# Side-chain swaps in a minibinder against an annelid lipocalin/cytosolic fatty-acid binding domain-containing protein

Target sequence: FAKTLGVPWLVRKLASKSYPTLEITQNGDEFSSKLVSLMHTFDVKFTVGTEFEERQPNGVVMKIMPRWEGDKLVMDYRPKNPGEAKDQTMIREMVDDELVLTAIVDNIVSKRFFKRLE

Starting binder: QKENEILKYSQEKIIIIIKLGNKIIIVIFDADSDDFADKAAKTYESLLEQGYEEEAEIFLYLFFYF

Modelled complex:
């Protein structure tokens, strides 16, 4: 990934200063979610409890199962082809009017804090 | 969350927690910080120098794609 493209490319990409943005529409358990990240735009529709598939920017297809844990939307990712990628957990929750997106892969956790626009 | 309404959000902060055996590295990024790119690159390079190649790649994946 970074090894293939080199550190200078990494620095230039990060210097773009693009803020990730997230648009969400919810009707019960039916979601439409558009996440614009630094490398990729995830534009998906899903229903909680129904597995769906998504191709990641690295070309790997992930099977994703959305589920509720209390008030948290938890999405379990696993590669469609075993061994092509690590399993991953994505958690979306509201904390004090902020949307917090938590991503967990192995021993690394990222928490992204999103402020409501307008 | 409200039904039938498009809710728009903009990211303002990332906290990445890296557990490496008996130590924990916590890196905080404010999205409008002038040192954002340099800090991320230094974190990646530091993980590589310490021999944590897999963790370095996961760090970038989580940072760039989400």
């Amino acid at each position: 990934f970074a090894k293939t493209l080199g550190v200078p490319w990494l620095v230039r990409k990060l210097a773009s200063k693009s803020y990730p943005t997230l648009e969400i529409t919810q009707n019960g358990d039916e979601f439409s979610s558009k996440l614009v990240s630094l490398m990729h735009t995830f534009d998906v529709k899903f229903t909680v409890g129904t597995e769906f598939e998504e191709r990641q920017p690295n070309g790997v297809v992930m099977k994703i199962m959305p589920r509720w844990e209390g008030d948290k939307l938890v999405m379990d990712y696993r590669p469609k082809n075993p061994g092509e990628a690590k399993d991953q957990t994505m958690i979306r929750e509201m904390v004090d009017d902020e949307l917090v997106l938590t991503a967990i892969v192995d021993n690394i956790v990222s928490k992204r804090f999103f402020k409501r626009l307008e | 969350q409200k039904e039938n309404e498009i809710l728009k959000y903009s990211q303002e902060k990332i906290i990445i927690i890296i557990k490496l055996g008996n130590k924990i590295i916590i890196v905080i990024f404010d999205a409008d910080s002038d040192d954002f790119a340099d800090k991320a690159a230094k974190t990646y390079e530091s993980l590589l120098e310490q021999g944590y190649e897999e963790e370095a790649e996961i760090f970038l994946y989580l940072f760039f794609y989400f």

All structures and binding outcomes here were estimated by computation, and none was measured.

## E57K

The prediction placed E57K level with the parent, here the starting design. Glu57, on the binder's second helix, only grazed target Phe1, Ala2 and Lys3, and lysine found no stable partner. The position was probably too peripheral for a charge reversal to matter, and the parent was kept.

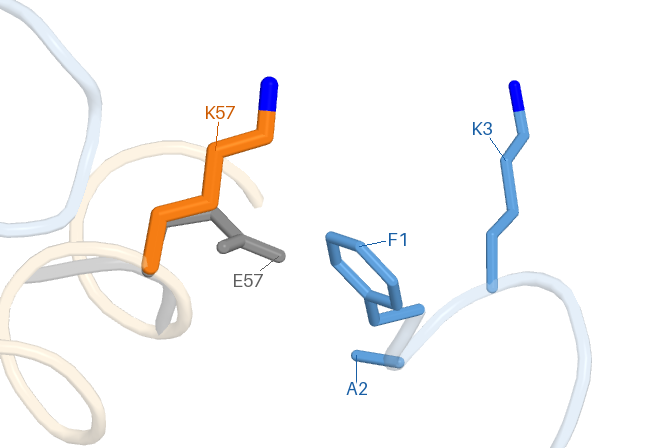
E57K near target Phe1, Ala2 and Lys3, with the old side chain gray, the new one orange and target residues blue. In every panel, a dashed line is a polar contact in that particular model; the text follows the consensus of the predictions, so the two can differ.

## F36I/L62F

The F36I/L62F form was predicted to grip the target less tightly and was dropped. In the binder's first helix, Phe36 had brushed target Leu14, whereas isoleucine rested on target Tyr19. In the second helix, Phe62 kept leucine's contacts with target Val105, Ile108 and Ser110 and added Ala103. The ring may have been too bulky there, but either swap could have caused the decline.

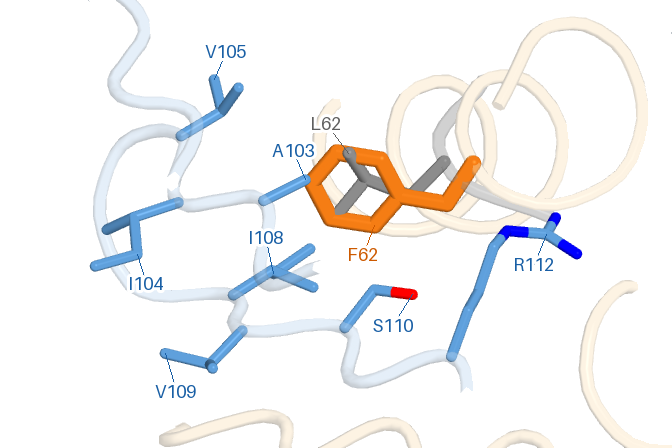
L62F beside target Ala103, Val105, Ile108 and Ser110.

## E12D/I15N

With E12D/I15N, the binder was expected to bind less strongly, so the parent stayed. Both positions lay on the binder strand that paired with the target's sheet, and both kept their backbone hydrogen bonds. Asp12, like glutamate, put a negative charge near target Glu98. Asn15 still touched target Phe113, though an amide is plausibly a poorer partner than isoleucine for that ring.

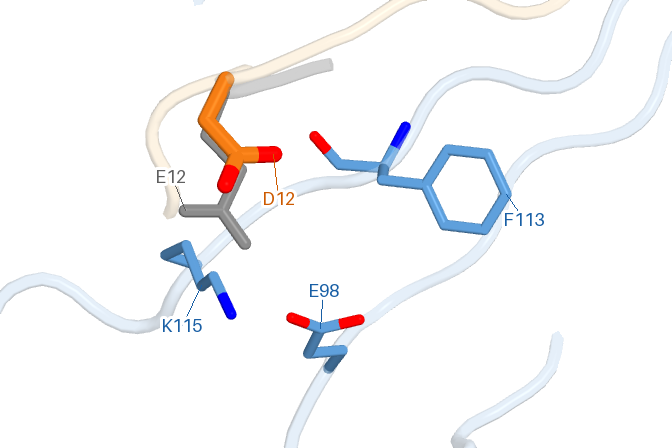
E12D with target Glu98, Phe113 and Lys115.

## E45L

Introducing E45L left the predicted affinity about the same, and it was not kept. Glu45, in the binder's first helix, had skimmed target Val7. Leucine made no lasting contact, so the added hydrophobic surface apparently went unused.

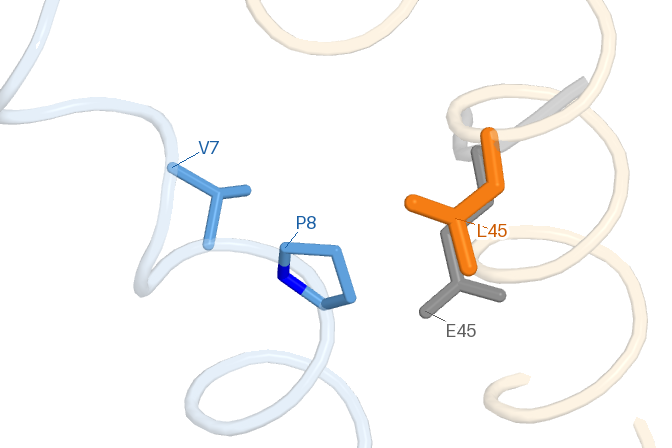
E45L near target Val7 and Pro8.

## E55F/E57Q

Relative to the parent, E55F/E57Q seemed to disfavor the modelled complex and was set aside. On the binder's second helix, Phe55 reached target Asn107 as well as Ile108, which glutamate already touched, while Gln57 made no consistent contact. Since lysine had been tolerated at 57, the phenylalanine was the likelier cause, though it was never tried alone.

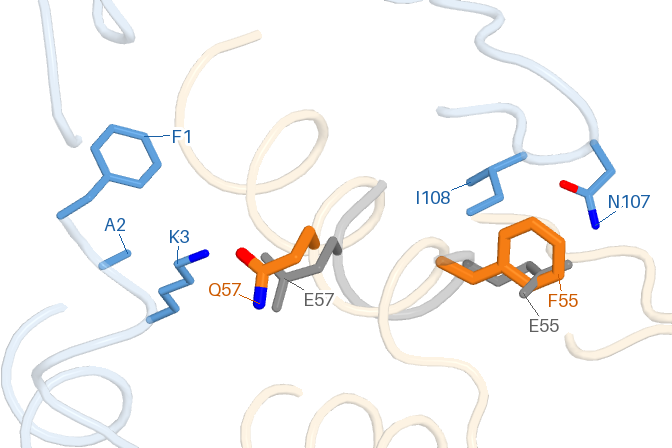
E55F/E57Q with target Phe1, Ala2, Lys3, Asn107 and Ile108.

## K8Q

The K8Q variant's predicted affinity stayed roughly level, and the parent was retained. On the binder strand, glutamine preserved lysine's packing against target Glu23 and Leu117 and its backbone bond to Leu117. It added a hydrogen bond to Glu23, perhaps merely replacing the loose attraction of opposite charges.

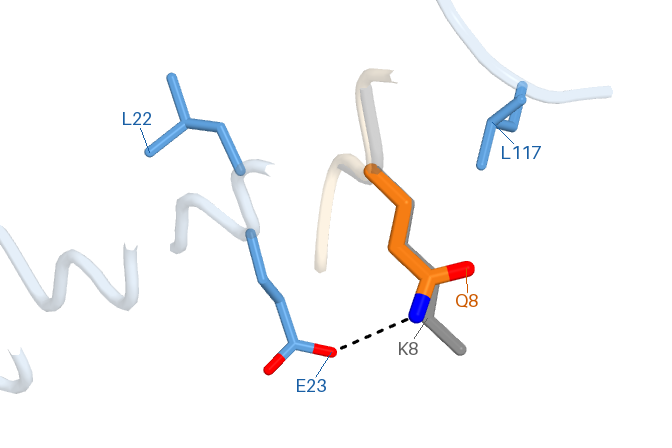
K8Q beside target Leu22, Glu23 and Leu117.

## F66L

The calculation put F66L on a par with the parent, which stayed. The binder's terminal Phe66 had lain against target Phe42, Gln88 and Met90. Leucine kept only Phe42 and the backbone hydrogen bond to target Arg112, suggesting that the full ring was dispensable.

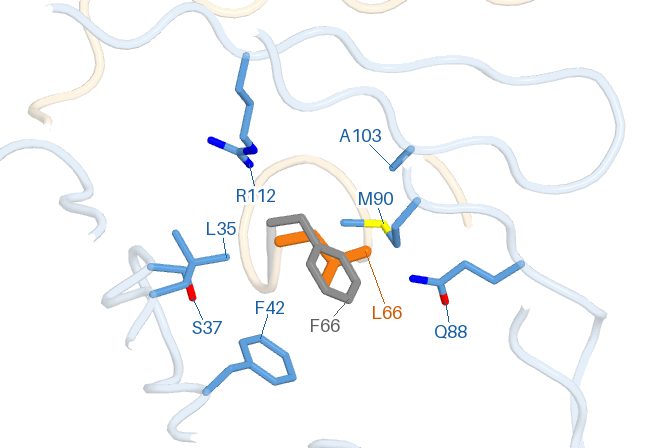
F66L among target Phe42, Gln88, Met90 and Arg112.

## E12R/I17T

The E12R/I17T form gripped the target more tightly in the prediction and became the parent. Binder Glu12 had sat near the like-charged target Glu98, and arginine formed a salt bridge with it, while its packing shifted from target Lys115 to Phe113. Thr17, β-branched and suited to a strand like isoleucine, simply kept the backbone bond to target Val109. Turning repulsion into attraction was the natural explanation, although the swaps were not separated.

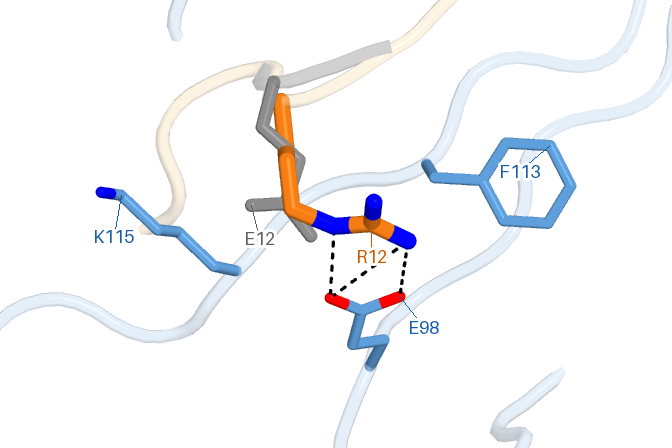
E12R with target Glu98, Phe113 and Lys115.

## F64L

Edited by F64L, the binder was predicted to bind more strongly, and this swap was carried forward. Phe64, near the end of the binder's second helix, had packed against target Phe1, Leu14, Leu38 and Met39. Leucine packed only against Leu14 and Met39 but retained the backbone bonds to target Ser37, Leu38 and Met39. The smaller side chain may have let the helix end settle more comfortably, and binder Tyr61 did pick up target Pro57 and Asn58, while losing its hydrogen bond to Gln88.

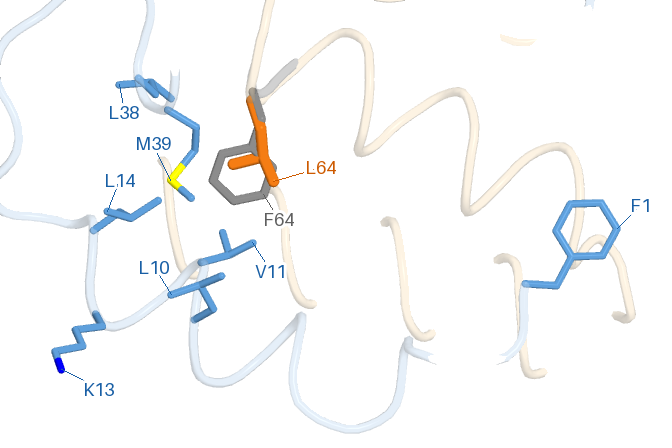
F64L with target Phe1, Leu10, Leu14, Leu38 and Met39.

## L7I/K13Y

Introducing L7I/K13Y lowered the computed affinity, so neither swap was kept. On the binder strand, Ile7 still bonded to the backbone of target Ile24 and touched Arg116, and Tyr13 engaged target Phe113 as lysine had. These contacts did not explain the loss.

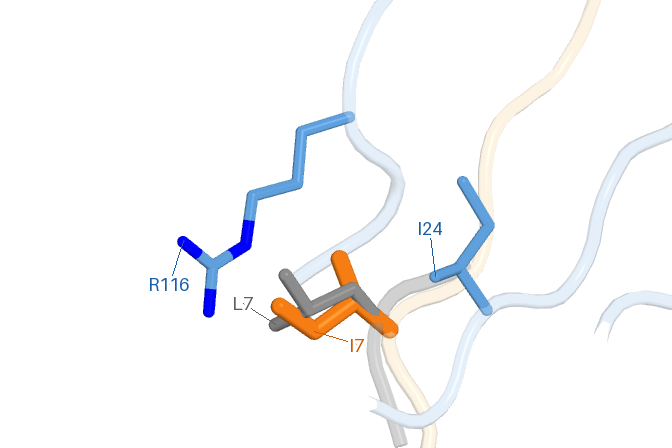
L7I beside target Ile24 and Arg116.

## Q11E/I14Q

Compared with the parent, Q11E/I14Q appeared to favor complex formation in the model, and both swaps were adopted. At binder position 11, glutamine's hydrogen bond to target Arg112 became a salt bridge, with packing against target Pro20 and Phe114 intact. Further along the strand, Ile14 had only leaned on Arg112, whereas glutamine hydrogen-bonded to both it and target Ser110. An acid and an amide probably suited the guanidinium group better, but their shares of the gain were unknown.

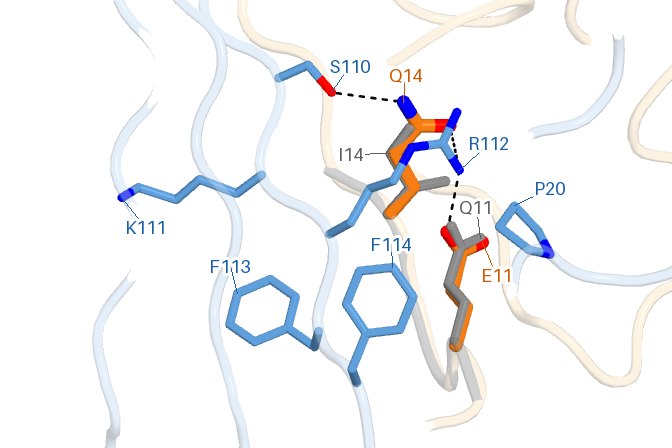
Q11E/I14Q with target Pro20, Ser110, Arg112 and Phe114.

## Y65F

The Y65F variant's affinity was computed to stay about level, and tyrosine was kept. At the end of the binder's second helix, either ring lay against target Met39, His40 and Pro57, with phenylalanine trading target Phe42 for Phe1. The hydroxyl seemed to contribute little.

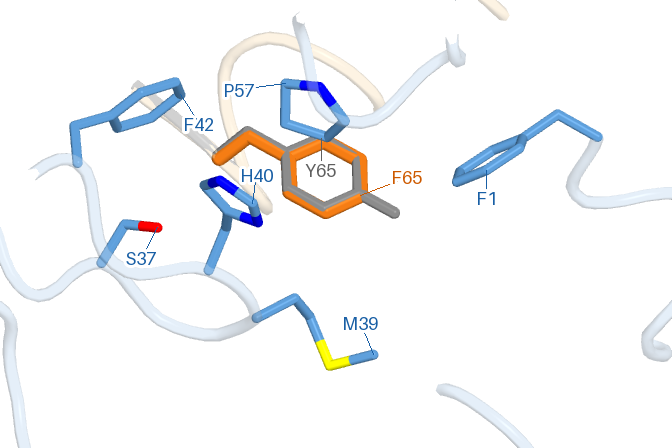
Y65F among target Phe1, Met39, His40, Phe42 and Pro57.

## I15Y/Y61G

The prediction placed I15Y/Y61G below the parent, and it was discarded. Binder Tyr15 kept isoleucine's backbone bond to target Lys111 and its packing against Phe113. Gly61 gave up tyrosine's contact with target Asn58, and glycine also tends to loosen a helix. That made it a plausible cause, although a cost from Tyr15 could not be excluded.

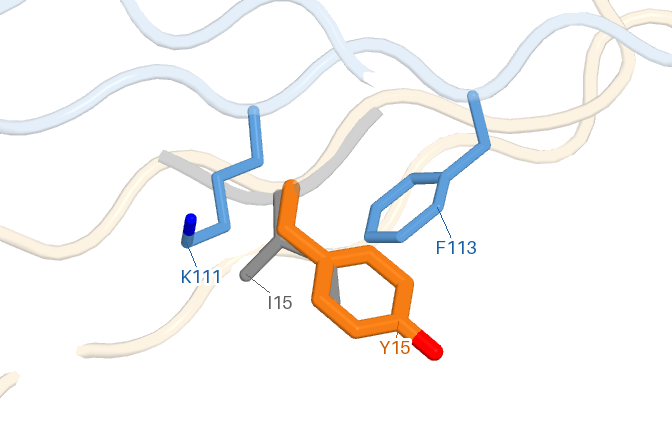
I15Y beside target Lys111 and Phe113.

## E54A/L62M

The E54A/L62M form was expected to hold the target less tightly and went no further. In the binder's second helix, Ala54 lost glutamate's salt bridge to target Lys86, while also escaping the like charge of target Asp106. Met62 spread beyond target Val105 and Ser110 to Ala103, Ile104 and Ile108. Either the lost bridge or a poorer fit at 62 could have been responsible. As with Phe62, wider contact came in a variant that fared worse.

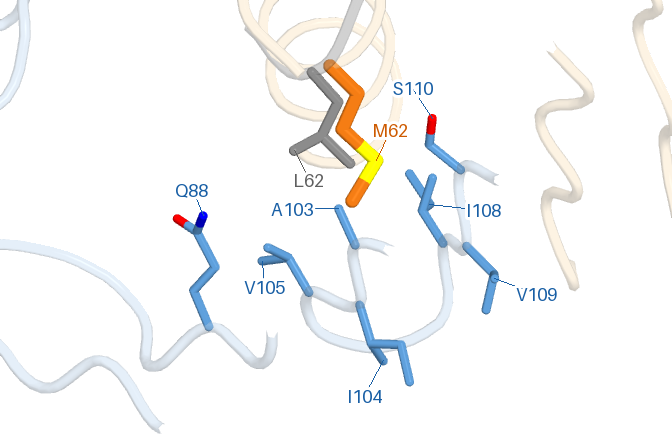
L62M with target Ala103, Ile104, Val105, Ile108 and Ser110.

## L64F

Reverted by L64F, the binder was predicted to bind less strongly, so leucine stayed. The ring added target Leu38 to leucine's packing against Leu10, Leu14 and Met39. Elsewhere, binder Gln14 lost its hydrogen bond to target Arg112, and binder Leu62 moved from target Val105 to Ile108. Leucine had now been preferred in two backgrounds, supporting the idea that the ring crowded this site.

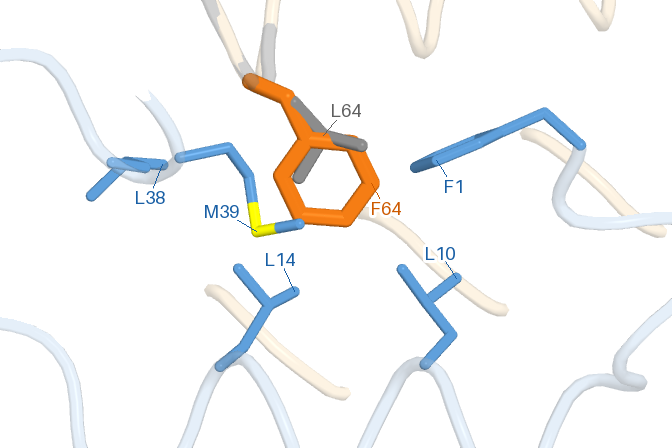
L64F with target Leu10, Leu14, Leu38 and Met39.

## I18F/L64T

Introducing I18F/L64T decreased the modelled affinity, and the parent was retained. On the binder strand, Phe18 touched target Ile108 just as isoleucine had. Thr64 kept its backbone bonds and target Met39 but no longer packed against target Leu10 or Leu14. Threonine was probably too small and polar for that patch, though Phe18 may have contributed.

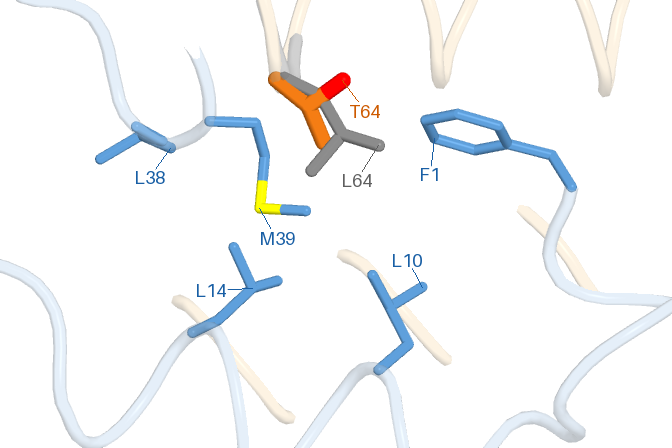
L64T with target Leu10, Leu14, Leu38 and Met39.

## E45D

Relative to the parent, E45D seemed to leave the predicted complex unaffected and was not adopted. Binder Glu45 by now rested against target Val7, which the shorter aspartate scarcely reached. As with leucine earlier, the position appeared to matter little.

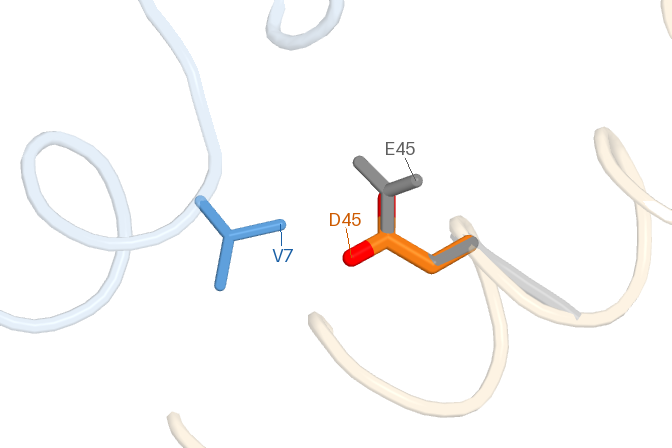
E45D near target Val7.

## The final design

The best design combined E12R/I17T, F64L and Q11E/I14Q. It was predicted to bind far better than the starting design, with a confidently modelled interface.

Final binder: QKENEILKYSERKQIITIKLGNKIIIVIFDADSDDFADKAAKTYESLLEQGYEEEAEIFLYLFLYF

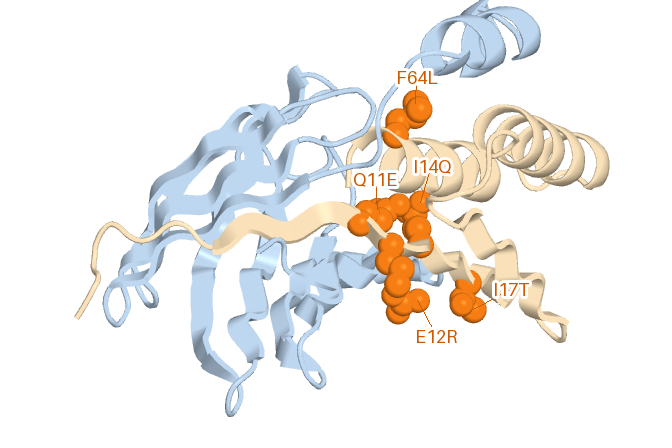
The final complex, with the target pale blue, the binder pale orange and the side chains that differ from the start as orange spheres.

## What this target wants

The modelled interface rested on binder residues 7–19, a strand held by backbone hydrogen bonds to the target's sheet, and on residues 60–66, which packed against largely hydrophobic target surface.

Along the strand, the predictions favored matching the target's charges and polar groups: arginine at binder position 12 for target Glu98, an acid at 11 for target Arg112, and an amide at 14 for target Arg112 and Ser110. These gains came from paired swaps. Isoleucine remained the safest choice at binder position 15, against target Phe113.

At binder position 64, the clearest preference was for a medium aliphatic side chain, leucine, against target Leu10, Leu14 and Met39. The predictions also supported keeping binder Leu62, Tyr61 and the Glu54 bridge to target Lys86, though these were changed only in pairs. Binder positions 8, 45, 57, 65 and 66 tolerated the single swaps tried.

The predictions argued against phenylalanine at 64 and, less directly, against an acid at 12, glycine at 61 and threonine at 64. Extra bulk was no reliable route to improvement, since larger side chains often touched more of the target in variants predicted to bind less well.